Side-chain replacements in a minibinder against a LytTR-type protein

The starting design is a 92-residue minibinder with this sequence: MKVFELDNPPYTKKELAKIQKAIKEGYISKEEVKLIEKLFKKYKHLNGLAIKKESDGKWKAWEEPNEKSGAKEADTLEEALEILEKLAKENQ

Its target is an HTH LytTR-type domain-containing protein from Chitinophaga caeni, possibly just one domain of it: MVERAHVRTGATGTVPPTAHPDIVLITRHYYVVIENIAYFYRDGNNVFIRLITSEDYILNQSLDAIEPRLDKRYFSRVPRYMIANHDAINAYHPLKQGKLGLTLRPEYREPVYVSKPTARKFKQWFEV

Predicted starting complex, target first:
Amino acid sequence: MVERAHVRTGATGTVPPTAHPDIVLITRHYYVVIENIAYFYRDGNNVFIRLITSEDYILNQSLDAIEPRLDKRYFSRVPRYMIANHDAINAYHPLKQGKLGLTLRPEYREPVYVSKPTARKFKQWFEV
Amino acid sequence: MKVFELDNPPYTKKELAKIQKAIKEGYISKEEVKLIEKLFKKYKHLNGLAIKKESDGKWKAWEEPNEKSGAKEADTLEEALEILEKLAKENQ
């Protein structure tokens, strides 16, 4: 890439003006096959869809808006901030005080828990 | 087989971070991004309409895959958006 460095001020040879990356935006009508969705999650004020490839896309929809559109045989609201594909849950293990820890595929950045009040319903759903 | 439709443009988390960094560093303004997204929302059913802000502050607009063969340069964002909207109407 040809540098746009025209700076001769001071004749010092100091750091040249840096080229910045070109910013490109492209329309793309993109559908994801449901089986390729690992889980939806909320992170701060944003909702993301994470694919089985570990790629995340931002969504402009709440988890509450997404959840009723999904087949509940295959997707479940696990903690309040996540809707997981059955196939994305590798395992669960008991924790203290009746909680469950989940092992997700792809791995989520922090531990994922099922609360005590939800644990029985989760086990019934997951083990079907 | 069912599908889930992503927003258009479908920003990955990484792409969103790059755009936000570019805004923070002044390479593109938040207003410029919002104007582009407004046009893209109007034509959200289309694929491959593309706009680039170059390092010199000029713009290119094209229809994929024709950046090298068919991109049109513009001095302002307004001009670039006019090019994109013309391309969008030609694809209806």

All structures and binding effects described here are computed predictions, not laboratory measurements.

The binder holds the target largely through backbone hydrogen bonds. Its second strand, G48 to K53, pairs with target I23, L25 and T27, while binder K2, F4 and L6 pair with target I34, V32 and Y30. The side chains of F4 and L6 rest among mostly hydrophobic target residues. Further along, binder Y11 and K13 bond to the backbone of target I58 and D56. Each round makes a replacement in the best binder so far, called the parent.

1. With I28E, the design is predicted to bind worse, so the starting design remains the parent. Binder I28 lies in a loop and only grazes target I23. The variant cannot be placed on the target with confidence, so its contacts offer no explanation, though a charge may be unwelcome where a hydrophobic side chain sat.

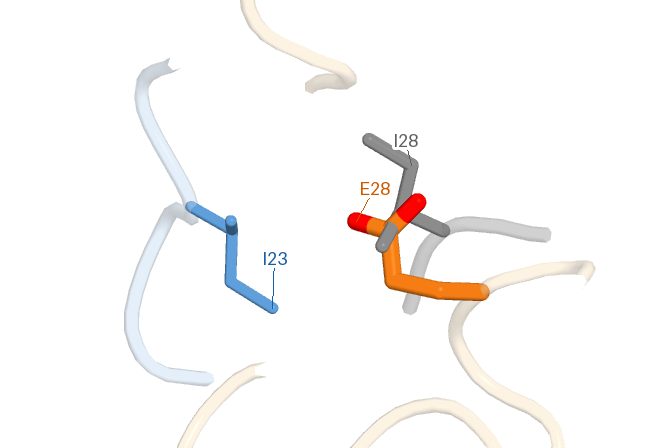
I28E beside target I23, with the old side chain gray, the new one orange and target residues blue, as in all close-ups. Each close-up shows one of several predicted models, with close polar atoms joined by dashes; the text goes by what most predictions agree on, which may be fewer bonds.

2. A50V is predicted to bind more tightly and becomes the parent. In the binder's second strand, alanine and valine both rest against target I26. Valine offers more hydrophobic surface and favors strand geometry, either of which could help. Binder E64 also gains a salt bridge to target R28, so some of the benefit may be indirect.

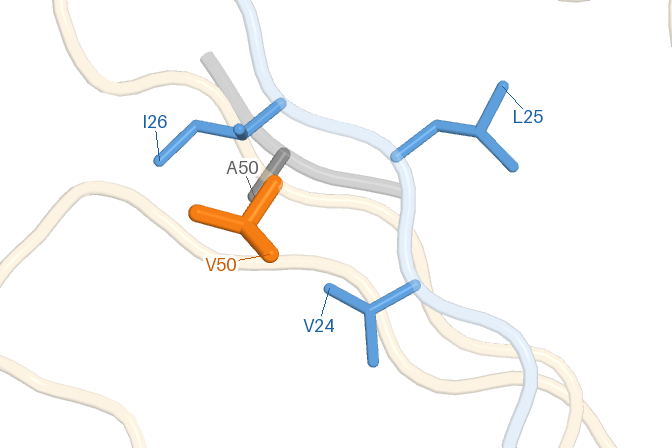
A50V with target V24, L25 and I26.

3. The replacement K44H is predicted to bind more weakly and is dropped. The binder's loop lysine has a backbone hydrogen bond with target H29, which histidine merely brushes. Binder N47 gains contact with that same target residue, apparently too little to offset the lost bond.

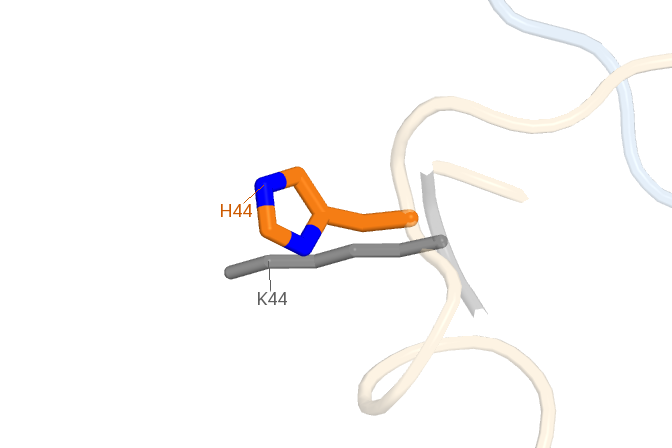
K44H, with no target residue near enough to be drawn.

4. D7P is predicted to bind far worse, and the parent stands. Binder D7, in the loop after the first strand, lies against target L59 and N60 and hydrogen-bonds to the N60 backbone. The proline variant has no reliable placement. Proline lacks both a polar side chain and a backbone NH, and its ring restricts the chain, so it may remove the bond and distort the loop.

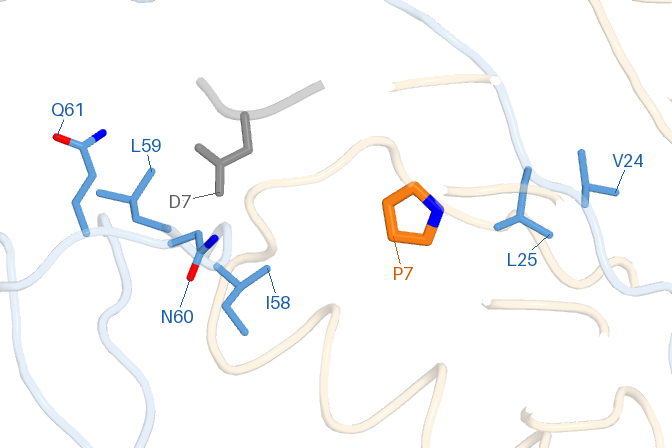
D7P laid onto the parent's pose, with target V24, L25 and I58 to Q61.

5. S55H leaves predicted binding about the same and is not kept. Either residue in this binder loop makes a backbone hydrogen bond with target D22. Serine's contact with target H20 disappears, as does that of binder I28 with target I23, suggesting that neither contributes much.

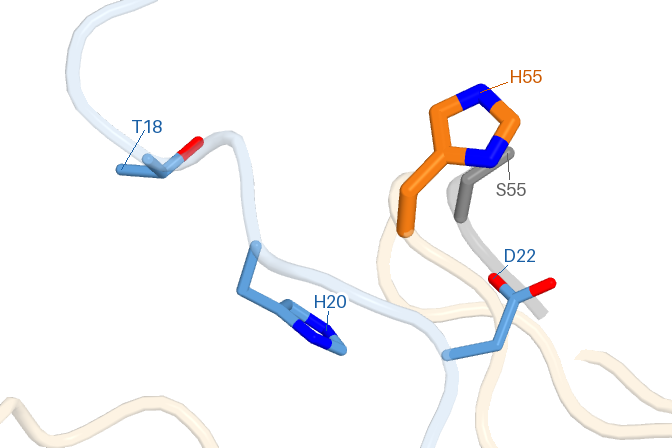
S55H with target T18, H20 and D22.

6. After G48A, the design is predicted to bind more weakly, so glycine stays. G48 opens the binder's second strand and hydrogen-bonds through its backbone to target T27, whereas alanine keeps no consistent contact with the target. Glycine can adopt angles and fit spaces that other residues cannot, so even a methyl group may upset this pairing.

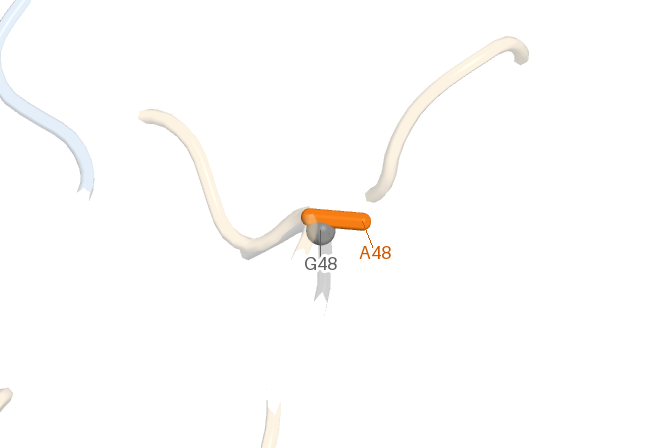
G48A, with the parent laid onto the new pose and no target residue near enough to be drawn.

7. K13A is predicted to bind worse and is set aside. From the binder's first helix, lysine forms a salt bridge with target D43, lies against target F48 and D56, and bonds to the D56 backbone. Alanine only skims this surface. The replacement removes a positive charge near target R109, but the lost attraction and packing seem to outweigh any relief from repulsion.

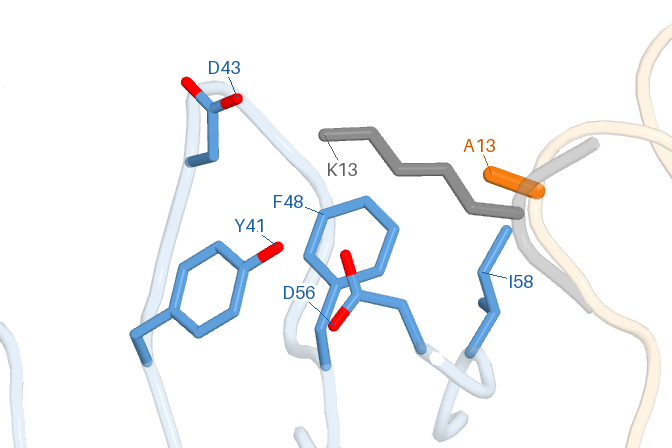
K13A with target Y41, D43, F48, D56 and I58.

8. The E54Q variant is predicted to bind about as well as the parent, which is retained. In the binder's second strand, glutamate and glutamine alike make only glancing contact with target H20 and D22. The charge probably matters little at such a loose edge of the interface.

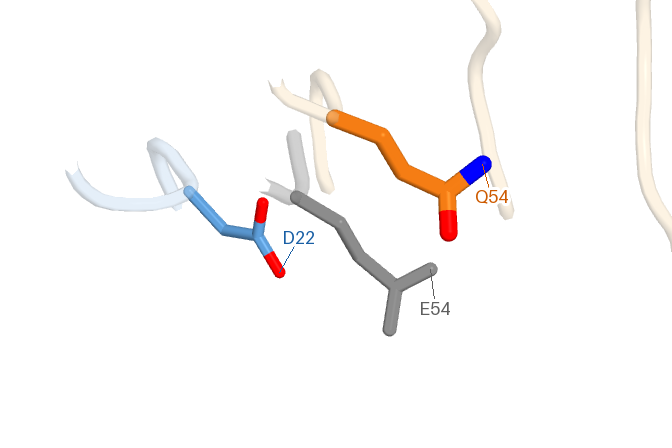
E54Q beside target D22.

9. E64D is predicted to bind more weakly and is discarded. The binder's loop glutamate touches target I26 and forms the salt bridge with target R28, while aspartate has no lasting target contact. It carries the same charge on a side chain one methylene shorter, so reach is the likely problem.

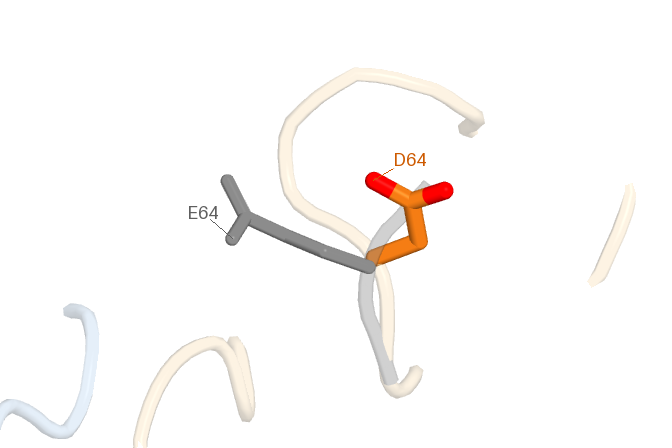
E64D, with the parent laid onto the new pose and no target residue near enough to be drawn.

10. With Y11I, the design is predicted to bind better, and the replacement joins A50V in the parent. Like tyrosine, isoleucine in this binder loop packs against target L25 and I58 and bonds to the I58 backbone. Nearby, binder K13 gains a hydrogen bond to target Y41 and binder L16 reaches target F48, although some other packing on target I23 and L25 is lost. The smaller hydrophobic side chain may let the first helix settle more favorably.

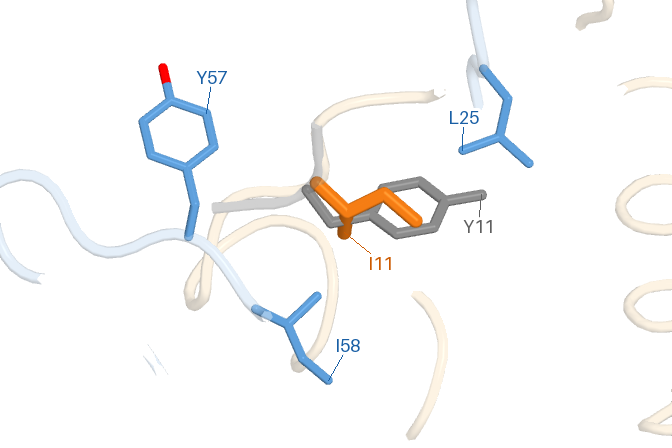
Y11I with target L25, Y57 and I58.

11. L49Y is predicted to bind more tightly and is carried forward. This second-strand position keeps its backbone bonds to target T27 but no longer packs against it. Binder I36 regains contact with target L25, binder L46 trades a hydrogen bond to target T27 for packing, and contacts with target I26 and H29 are lost elsewhere. These mixed changes do not clearly explain the gain.

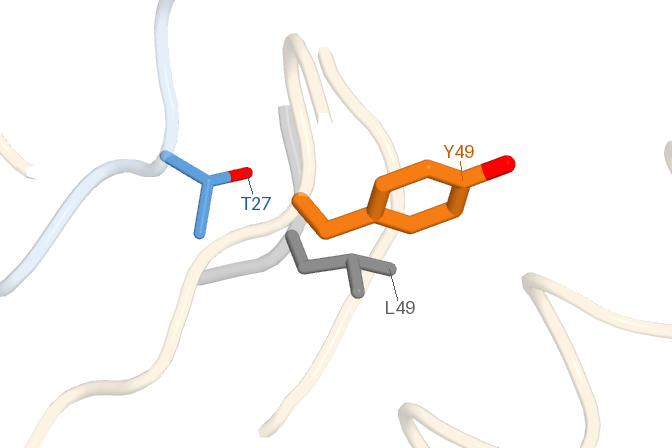
L49Y beside target T27.

12. E54T makes no appreciable difference to predicted binding, so the parent keeps glutamate. Both side chains hardly reach target D22. Together with E54Q, this suggests that binder position 54 tolerates polar residues of different length and charge.

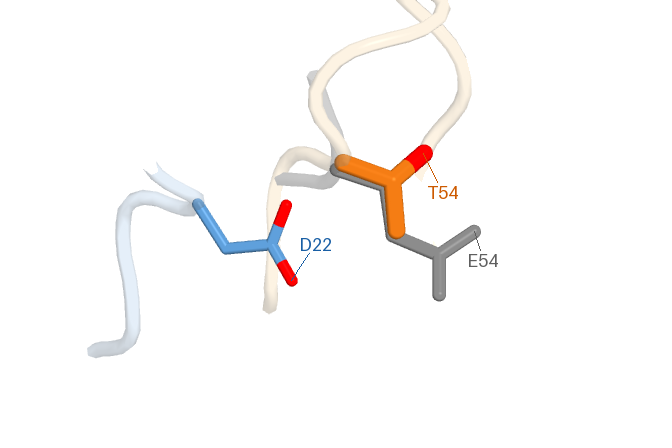
E54T beside target D22.

13. The N47S design is predicted to bind worse and is not taken further. In the loop before the binder's second strand, asparagine leans on target H29 and hydrogen-bonds to its backbone. Serine makes only faint contact with target T27, R28 and H29, and neighboring binder L46 loses its packing on T27. Serine is polar too, but probably too short to supply the bond.

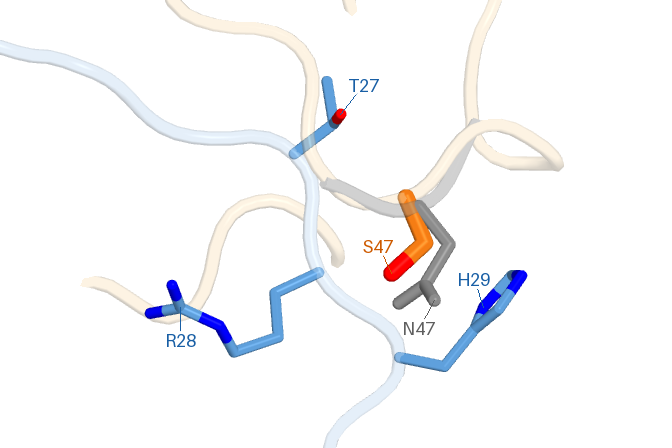
N47S with target T27, R28 and H29.

14. I11T is predicted to bind more weakly, leaving isoleucine in place. Threonine preserves the binder loop's backbone bond and packing with target I58 but loses target L25. It branches like isoleucine yet is smaller and bears a hydroxyl. Across the residues tried here, the best fit seems to be a compact nonpolar side chain that still spans both hydrophobic partners.

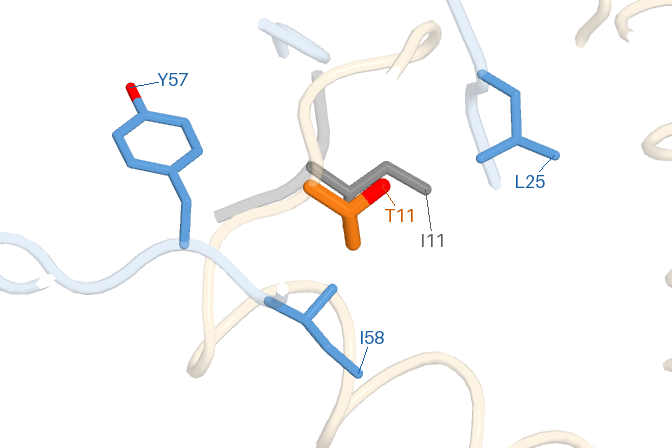
I11T with target L25, Y57 and I58.

15. With L6F, the binder is predicted to bind worse, so leucine is kept. Just past the first strand, leucine bonds to the backbone of target Y30 and nestles among target Y30, V32, I49 and Y57. Phenylalanine retains all this and adds target Y31 and L59. However, binder D7 exchanges its bond to the target N60 backbone for one to target Q61, and binder N8 loses target T27. The larger ring may displace the adjoining loop, at a cost the extra packing does not repay.

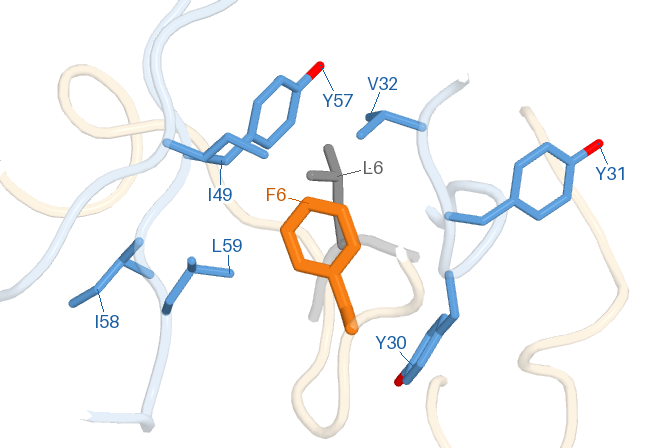
L6F with target Y30, Y31, V32, I49 and Y57 to L59.

16. K18Y is predicted to bind more weakly and is left behind. Lysine in the binder's first helix scarcely meets target H20, P21 and I23, while tyrosine packs against P21 and I23. Binder I19 meanwhile loses its contact with target I23. The ring may simply displace a neighbor, but the contacts give no firm explanation.

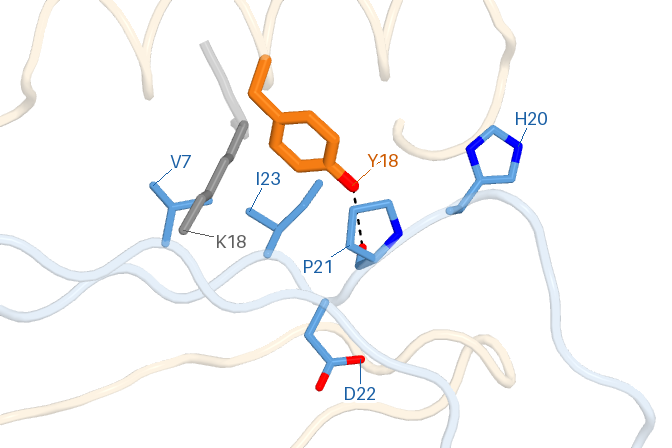
K18Y with target V7 and H20 to I23.

17. The replacement D7Y is predicted to bind far worse, and aspartate remains. Tyrosine in this binder loop abandons target L59 and the bond to the N60 backbone, lying against target H29 instead. Binder N8 also loses its hold on target T27 and R28. Since proline fares badly here too, the small polar aspartate probably helps set the shape of the whole loop.

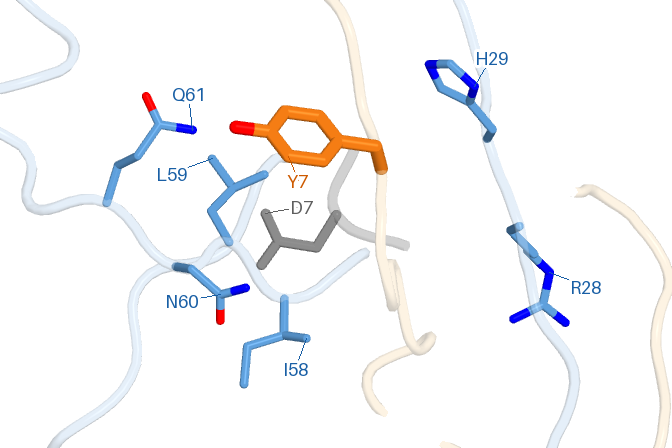
D7Y with target R28, H29 and I58 to Q61.

The best design overall is Y11I/L49Y/A50V. It is predicted to bind far better than the starting design, and its interface is modelled with confidence. Its sequence is: MKVFELDNPPITKKELAKIQKAIKEGYISKEEVKLIEKLFKKYKHLNGYVIKKESDGKWKAWEEPNEKSGAKEADTLEEALEILEKLAKENQ

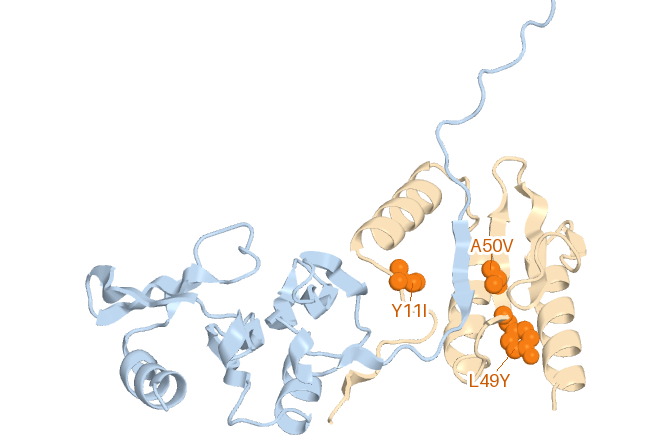
The final complex, with the target pale blue, the binder pale orange and the side chains of Y11I/L49Y/A50V as orange spheres.

The predictions favor a binder that pairs its backbone with target I23 to T27, Y30 to I34, and D56 to I58, and supports that pairing with well-sized hydrophobic side chains. They prefer leucine at binder position 6, isoleucine at 11 across target L25 and I58, and valine at 50 against target I26. Tyrosine is favored over leucine at 49, for unclear reasons. Binder F4 also packs extensively, though no round tests it.

Among the binder's polar residues, the predictions favor D7 and N47 for their bonds to the target backbone, and the long charged side chains of K13 and E64 for salt bridges to target D43 and R28. Binder position 48 appears to need glycine, while 54 and 55 tolerate the replacements tried. The changes to avoid in the binder are proline or tyrosine at 7 above all, shorter side chains at 13, 47 or 64, aromatic bulk at 6 or 18, a small polar residue at 11, glutamate at 28 and histidine at 44.